User: What surface does this nanobody cover on its target, a PIN domain-containing protein from Pseudomonadota?

Target: MKGYLLDTNYLIYLADPNANPTKKAEVLQDLALKLEDPETLLFLTPLIRYEVLRGVEWDNIEKLNTLKSALKAFQTIDINDDIADLARNLFRLDKANQKNGSKKVIEKYQFDMFHFATAKENDLEILSKDRDMTAIENLFKKI

Starting nanobody: QVQLVESGGGLVQPGRSLRLSCAASGYDGYIFGMAWYRQAPGKQRELVASILEDDITRYADSVKGRFTISRDNGKNTVYLQMNSLKPEDTAVYYCNVNNQNYWGQGTQVTVSS

Backbone model:
Amino acid sequence: MKGYLLDTNYLIYLADPNANPTKKAEVLQDLALKLEDPETLLFLTPLIRYEVLRGVEWDNIEKLNTLKSALKAFQTIDINDDIADLARNLFRLDKANQKNGSKKVIEKYQFDMFHFATAKENDLEILSKDRDMTAIENLFKKI
Amino acid sequence: QVQLVESGGGLVQPGRSLRLSCAASGYDGYIFGMAWYRQAPGKQRELVASILEDDITRYADSVKGRFTISRDNGKNTVYLQMNSLKPEDTAVYYCNVNNQNYWGQGTQVTVSS
């Protein structure tokens, strides 16, 4: 059984009707490959749902409803205490490694640490577009 | 409630053709893809063909050039044209929507002399 966590950009390229057609085609071909296994599982979290939907303009109800409908195609994993504790430790280690206390690190990785922790605690692979998790992976290796 | 109804199976001689259809009803969400799977006795269910948005398709190597997946635009219906059937194509064929864990009864395809 192979499980995937779909991150924000992957979902936006898949489901936003105005998404770049070349990027959408790349996501669709990747998804088609994953779906060759009939036991493939596709997940998101409430935090990923929030990230996908929060960027929609207040008056654009049509786009909001389109994205909400697309998110129904995927199962939801709740963020539990084990996930929060791993994300907390990633944050704390990163802060300890930076003597200048960079606010940039906190803001840059704020949600990505939760996405990474969710994937690790649930044995999922993250499906991402235009996002690099290498820095968080390196932190995880030192925990 | 989602329902998947496969049809078009049967008993045919090797080299003949069948066309399978599947109607999905009760599905009220976004559909990124539909697919056909098959399961022979004593074997695991395997992908036969998939069709996603923008007619992006994939086929199992064993059926390439013989089978064609298609869908009715704007409908929740997927088809599988199966040409040049072989005894090893004998299986129950199932359709699927969005890789969800909903399965119908399937349709039996038997290829025998």
């Amino acid at each position: 059984m192979k499980g995937y966590l779909l991150d924000t950009n992957y979902l936006i390229y898949l489901a936003d009707p105005n998404a770049n057609p070349t990027k959408k085609a790349e996501v669709l071909q990747d998804l088609a490959l994953k779906l060759e296994d009939p036991e493939t599982l596709l997940f998101l979290t409430p935090l990923i749902r929030y990230e996908v939907l929060r960027g929609v303009e207040w008056d654009n109800i049509e786009k909001l409803n389109t994205l909400k409908s697309a998110l129904k195609a995927f199962q939801t994993i709740d963020i539990n205490d084990d996930i929060a504790d791993l994300a907390r430790n990633l944050f704390r280690l990163d802060k300890a490694n930076q003597k200048n206390g960079s606010k940039k690190v906190i803001e840059k990785y704020q949600f990505d640490m939760f996405h990474f922790a969710t994937a690790k605690e649930n044995d999922l692979e993250i499906l991402s577009k235009d996002r690099d998790m290498t820095a968080i992976e390196n932190l995880f290796k030192k925990i | 409630q989602v329902q998947l109804v496969e049809s078009g199976g049967g008993l045919v001689q090797p080299g003949r053709s069948l066309r399978l259809s599947c109607a999905a009803s009760g599905y009220d969400g976004y559909i990124f893809g539909m697919a056909w799977y098959r399961q022979a006795p004593g074997k695991q269910r395997e992908l036969v063909a998939s069709i996603l948005e923008d007619d992006i398709t994939r086929y199992a190597d064993s059926v390439k050039g013989r089978f064609t997946i298609s869908r009715d635009n704007g409908k929740n219906t997927v088809y599988l044209q199966m040409n040049s059937l072989k005894p090893e194509d004998t299986a129950v064929y199932y359709c699927n929507v969005n890789n969800q864990n909903y399965w119908g009864q399937g349709t039996q395809v038997t290829v025998s002399s």

Model: It covers two helical stretches of the target, around L28 to E36 and S69 to A73, plus neighbouring loop and strand residues. The patch has a hydrophobic centre and charged edges. All structures and binding effects here are computed, not measured. Numbering runs sequentially along each chain rather than following an antibody scheme, and every replacement is in the binder.

User: Y27 in CDR1 grazes target A73, while N99 in CDR3 rests on target L35 and hydrogen-bonds to the T40 backbone. Is Y27I+N99G favourable or unfavourable for binding?

Model: Favourable, by prediction, so it becomes the best design so far, the base and comparison for the next mutant. I27 has no steady contact and G99 only brushes target L35 and T40, but binder D28 now packs against target K72. The contacts leave the gain largely unexplained.

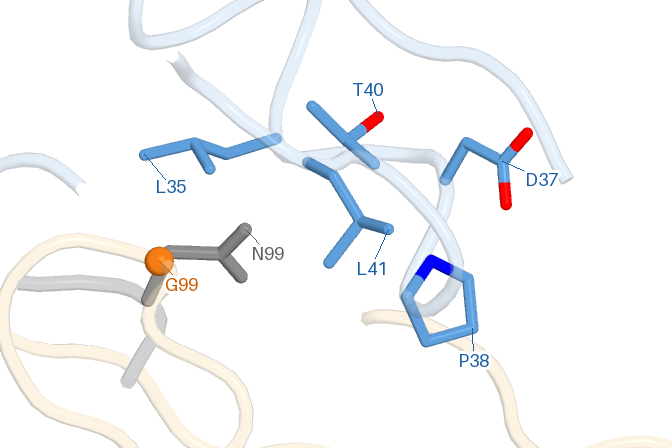
N99G near target L35, P38 and T40, with the old side chain gray, the new one orange and target residues blue. Only one of the repeated predictions is pictured each time, with dashes for its possible hydrogen bonds; some don't hold up in repeat predictions, and the text doesn't count them.

User: Y30 contacts target S69 and A70. In CDR2, S50 skims target A32, L52 lies against L28, L31 and A32, and I56 against L28 and Q29. How would Y30R+S50R+L52T+I56L affect engagement?

Model: Probably much weaker engagement, with no reliable pose predicted. Two new arginines and a smaller, polar residue at 52 may suit this hydrophobic face poorly.

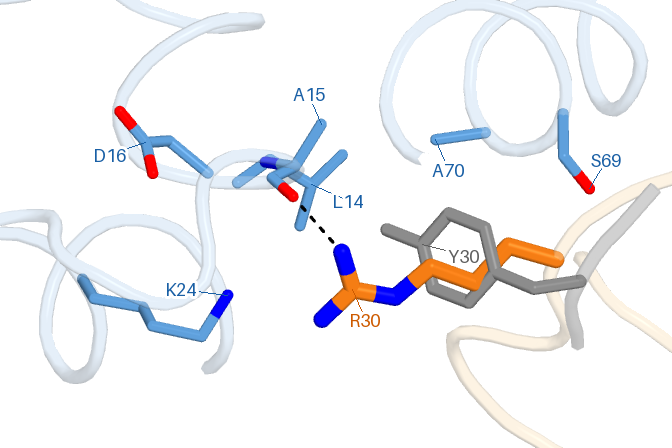
Y30R beside target L14, A15, S69 and A70.

User: G29 lightly touches target S69 and K72, and N98 sits against target A73. With G29I+N98S, would binding get stronger?

Model: No, it is predicted to weaken sharply, and no convincing complex forms. CDR1 may need glycine's backbone freedom, though N98S could also be responsible.

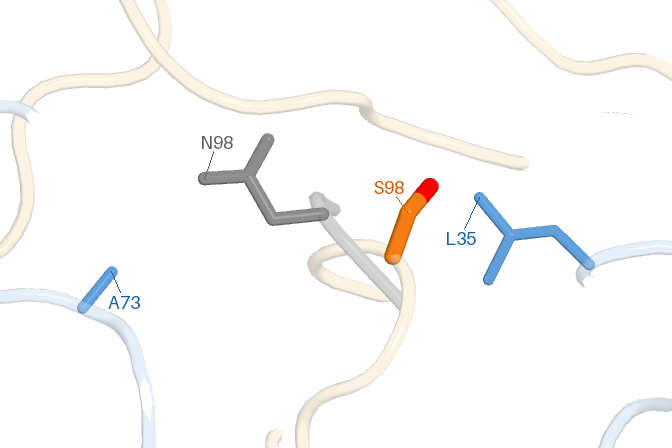
N98S with target L35 and A73.

User: L52 covers target L28, L31 and A32, while R58 lies along target A32 and L33 and forms a salt bridge with E36. Would L52Q+R58T disrupt binding?

Model: Yes, severe disruption is predicted, leaving the pose uncertain. Glutamine makes a hydrophobic contact polar, and threonine cannot supply the charge pair, so both are plausible causes.

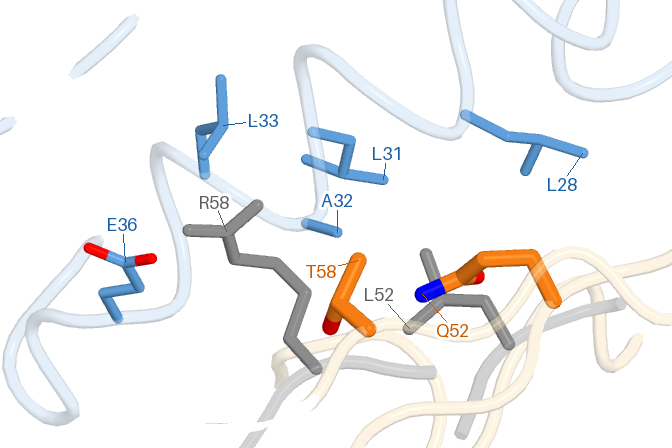
L52Q+R58T facing target L28, L31, A32, L33 and E36.

User: E53 pairs with target K24 and touches L28, and N101 grazes target L41 and Q75. Is E53W+N101Q favourable or unfavourable?

Model: Unfavourable in the prediction. W53 keeps target L28 without the salt bridge, and binder I56 loses target Q29. Q101 hydrogen-bonds to the target backbone at P38 and T40 and packs against E39 and L41, apparently without compensating. Tryptophan may be too bulky at 53.

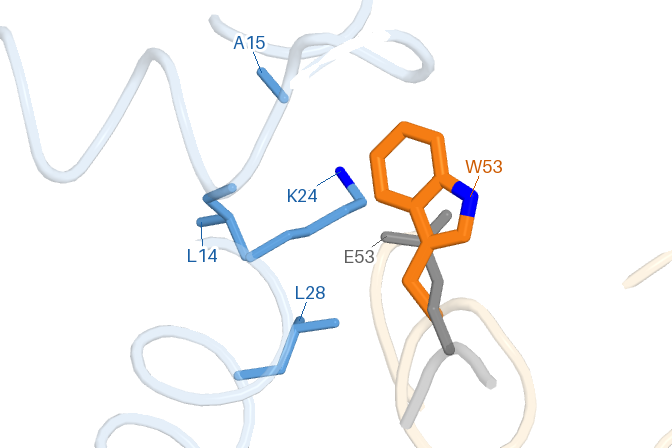
E53W near target L14, A15, K24 and L28.

User: G29 brushes target S69 and K72, and F32 nestles among target L14, L31, A73 and F74. What would G29F+F32L do to engagement?

Model: Probably weaken it. F29 finds no steady partner, and L32 keeps only target A73 and F74. CDR1 makes some new contacts, but binder D28 loses its salt bridge to target K72 and Y30 its hydrogen bond to S69. Leucine may fill the hydrophobic patch less well.

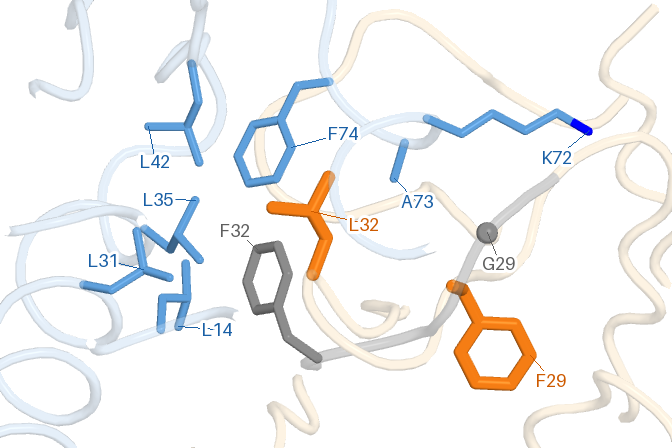
G29F+F32L with target L14, L31, K72, A73 and F74.

User: Y30 hydrogen-bonds through its backbone to target S69 and leans on A70, and E53 contacts target K24 and L28. Would Y30A+E53N strengthen binding?

Model: Yes, stronger binding is predicted, and this becomes the best design so far. A30 packs against target S69 and adds a backbone-to-backbone hydrogen bond with it. N53 keeps target L28, which binder D54 now also touches. Alanine may let the loop approach more closely, and the K24 salt bridge appears dispensable.

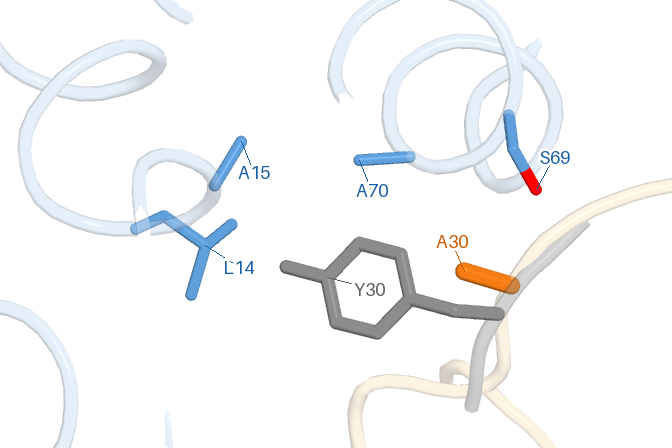
Y30A beside target L14, A15, S69 and A70.

User: F32 touches target L31, A73 and F74; L52 touches L28, L31 and A32; D54 touches L28; and N98 touches A73. Would F32Y+L52F+D54T+N98E disrupt binding?

Model: Yes, a large loss is expected, with no dependable pose. Larger side chains at 32 and 52 may crowd the interface, but four replacements obscure the cause.

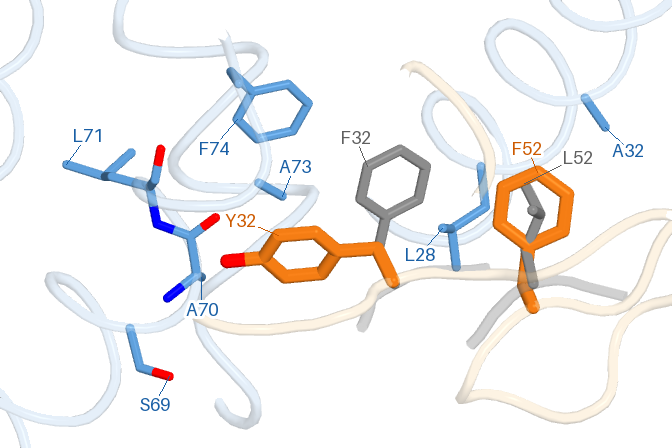
F32Y+L52F laid onto the earlier design's pose, near target L28, A32, A73 and F74.

User: D28 pairs with target K72, N53 touches target L28, I56 touches L28 and Q29, and R58 spans A32, L33 and E36. Is D28N+N53M+I56W+R58K favourable or unfavourable?

Model: It is predicted to be unfavourable. M53 reaches target L14, W56 adds A32, and K58 keeps the E36 salt bridge but loses L33. Neutral N28 only grazes target K72 and A73, so that lost charge pair may contribute, despite a new one between binder D54 and target K24.

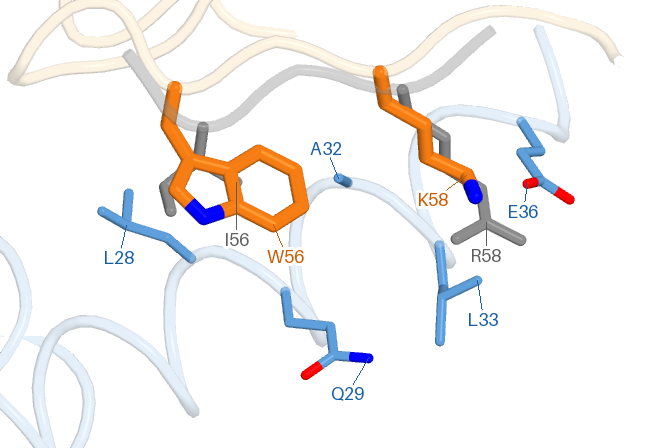
I56W+R58K along target L28, Q29, A32, L33 and E36.

User: D28 and R58 form salt bridges with target K72 and E36, I56 rests on target L28 and Q29, and Q100 hydrogen-bonds to the target A73 backbone. How would D28H+I56L+R58L+Q100E affect engagement?

Model: Probably far weaker engagement, and the binder cannot be placed reliably. Giving up both charge pairs is a likely reason.

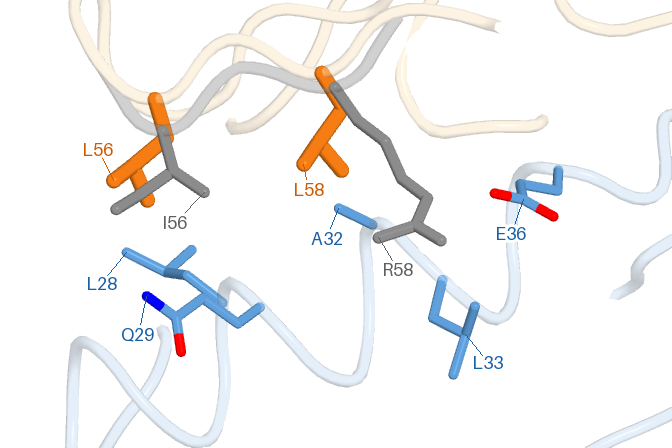
I56L+R58L laid onto the earlier design's pose, by target L28, Q29, A32 and E36.

User: G29 skims target S69 and K72, and N53 lies against target L28. Would G29E+N53S make binding stronger?

Model: No, it is expected to weaken greatly. E29 has no steady partner, and S53 hardly reaches target L28. Binder D28, A30 and L52 lose packing against target K72, S69 and L31 respectively, suggesting that both loops sit less snugly.

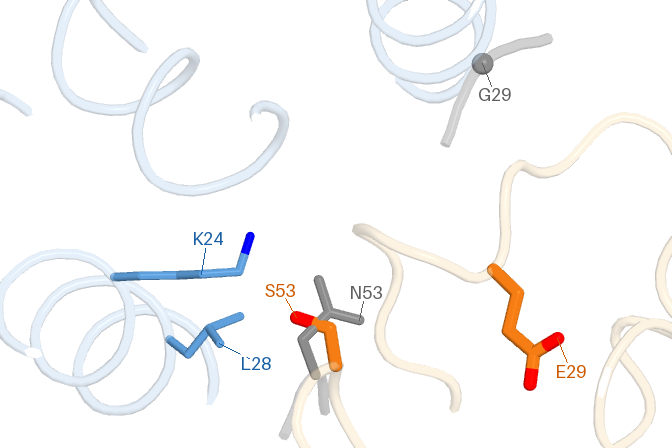
G29E+N53S near target K24 and L28, with the old binder laid onto the new pose.

User: With G29 grazing target S69 and K72, and D54 touching target L28, would G29S+D54N disrupt binding?

Model: Yes, heavily, according to the prediction. Neither new residue holds a contact, and the pose shifts. CDR3 gains contacts with target L35 and L42, but CDR1 loses the K72 salt bridge and the backbone-to-backbone bond with S69. Even a small side chain at 29 may disturb the loop, although D54N could share the blame.

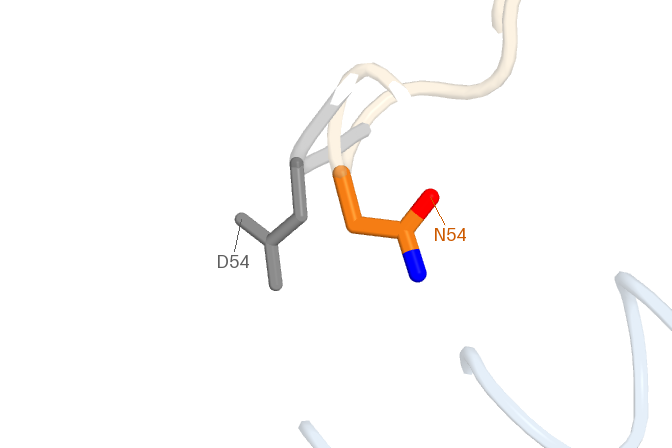
D54N with the old binder laid onto the new pose and no target residue close enough to draw.

User: R58 contacts target A32, L33 and E36, while G99 brushes target L35 and T40. Is R58S+G99D favourable or unfavourable?

Model: Strongly unfavourable in the model, which finds no trustworthy pose. Serine presumably lacks the reach and charge for target E36, and aspartate brings a charge near hydrophobic L35.

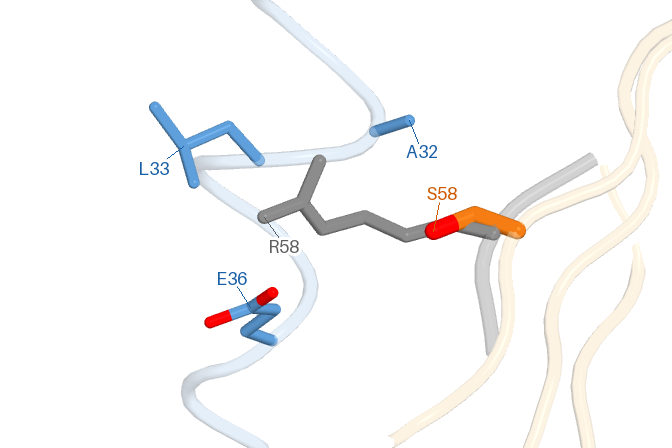
R58S laid onto the earlier design's pose, opposite target A32, L33 and E36.

User: D28 forms a salt bridge with target K72, and N53 touches target L28. What would D28E+N53Y do to engagement?

Model: Probably weaken it greatly. E28 keeps the charge yet only grazes target K72 and A73, so side-chain length seems to matter. Y53 retains target L28, but its binder neighbours L52, D54 and I56 all lose contacts, perhaps displaced by the ring.

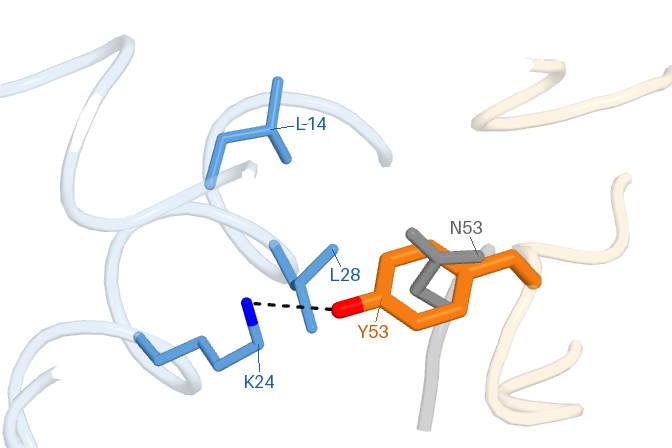
N53Y near target L14, K24 and L28.

User: R58 lies across target A32, L33 and E36, and N98 against target A73. With R58K+N98S, would binding get stronger?

Model: No, weaker binding is predicted. K58 keeps all three contacts, including the salt bridge, while S98 meets target L35 instead of A73. Binder F32 also loses target A73, and L52 loses L31, while both find other partners. That rearrangement may be the cost, but neither replacement is isolated.

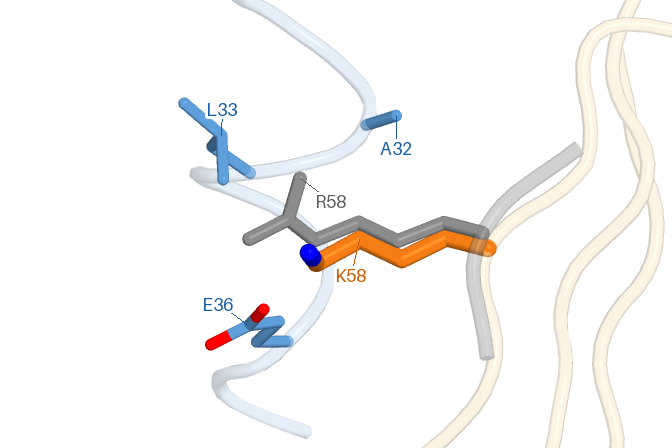
R58K beside target A32, L33 and E36.

User: I27 and G33 have no steady contacts, I56 rests on target L28 and Q29, and Q100 hydrogen-bonds to the target A73 backbone. Would I27Y+G33L+I56T+Q100M disrupt binding?

Model: No, it is predicted to enhance binding, making this the best design so far. The restored Y27 packs against target K72 and A73, and binder L33 against target A32 and L35. T56 and M100 barely reach the target, and binder F32 trades target L31 for A70. The new packing plausibly outweighs the losses, though the credit cannot be divided.

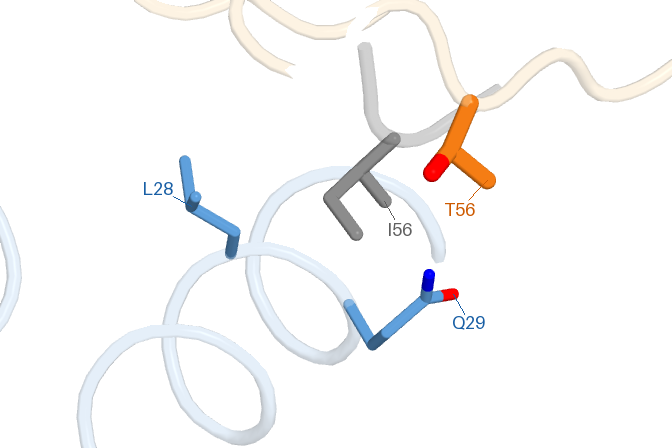
I56T near target L28 and Q29.

User: Binder F32 contacts target L14, A70, A73 and F74, and binder L33 contacts target A32 and L35. Is F32L+L33N favourable or unfavourable?

Model: Very unfavourable, by prediction. L32 keeps only target L14 and F74, and N33 only L35. A smaller residue and a polar one probably leave the hydrophobic centre poorly covered.

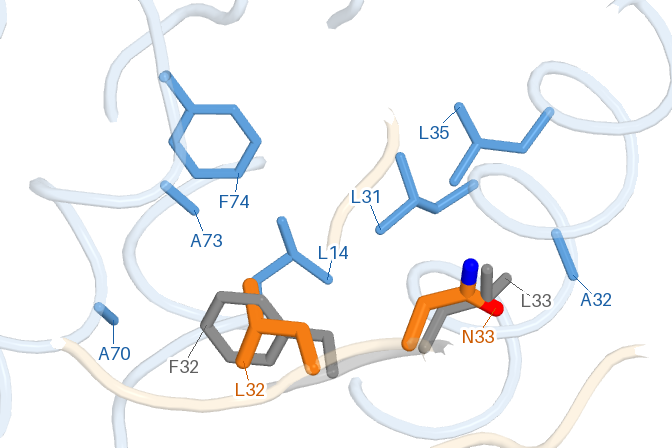
F32L+L33N among target L14, A32, L35, A70, A73 and F74.

User: A30 hydrogen-bonds to target S69 and touches A70, while F32 sits among target L14, A70, A73 and F74. How would A30S+F32M affect engagement?

Model: Probably much weaker engagement. S30 still bonds to target S69 but loses A70, and M32 exchanges target A73 for A15. Binder L33 loses target A32 and W103 loses P38, although contacts form elsewhere. Flexible methionine may be a poor substitute for a rigid ring.

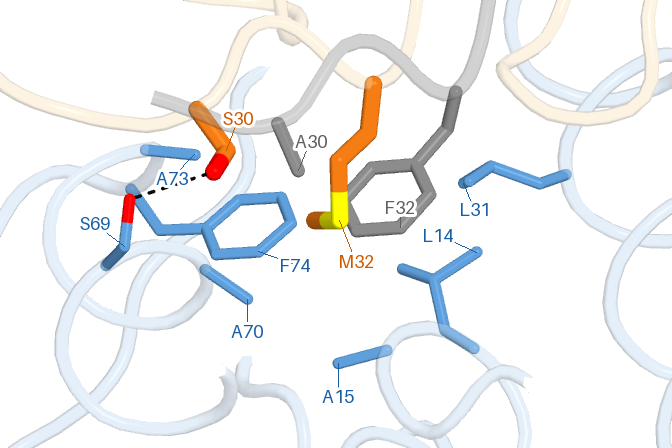
A30S+F32M with target L14, A15, S69, A70, A73 and F74.

User: Which design is best overall?

Model: The one carrying Y30A+G33L+E53N+I56T+N99G+Q100M, with position 27 back to tyrosine. It is predicted to bind far better than the start, with a confidently modelled interface.

Final nanobody: QVQLVESGGGLVQPGRSLRLSCAASGYDGAIFLMAWYRQAPGKQRELVASILNDDTTRYADSVKGRFTISRDNGKNTVYLQMNSLKPEDTAVYYCNVNGMNYWGQGTQVTVSS

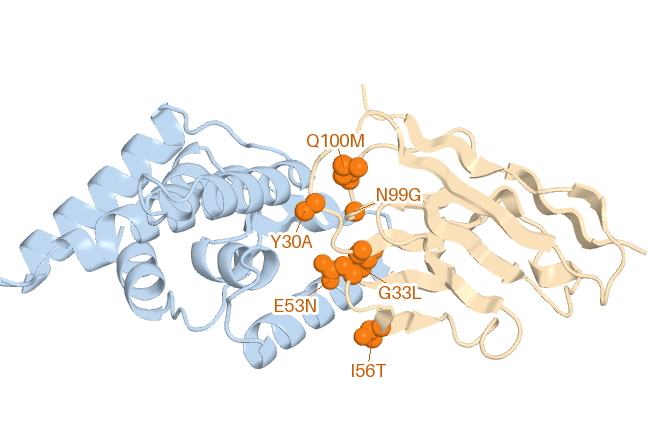
The final complex, with the target pale blue, the binder pale orange and side chains that differ from the start as orange spheres.

User: What does this target want from a binder?

Model: The predictions favour a hydrophobic centre: binder F32 against target L14, A70, A73 and F74, binder L33 against target A32 and L35, and binder L52 against target L28 and A32. Two salt bridges flank it, from binder D28 to target K72 and from binder R58 to target E36.

They also favour a CDR1 with glycine at 29, a small alanine at 30 whose backbone bonds to target S69, and tyrosine at 27 over target K72 and A73. Asparagine suits 53, and also 98, next to target A73. The framework contributes too, with Y37, R45 and W103 around target P38, and L47 against E36.

The predictions argue against bulky residues at 53 and against replacing binder D28, G29, F32, L52, D54, R58 or N98, even with similar side chains. Every such mutant fares worse, though each carries several replacements, so these preferences remain inferences.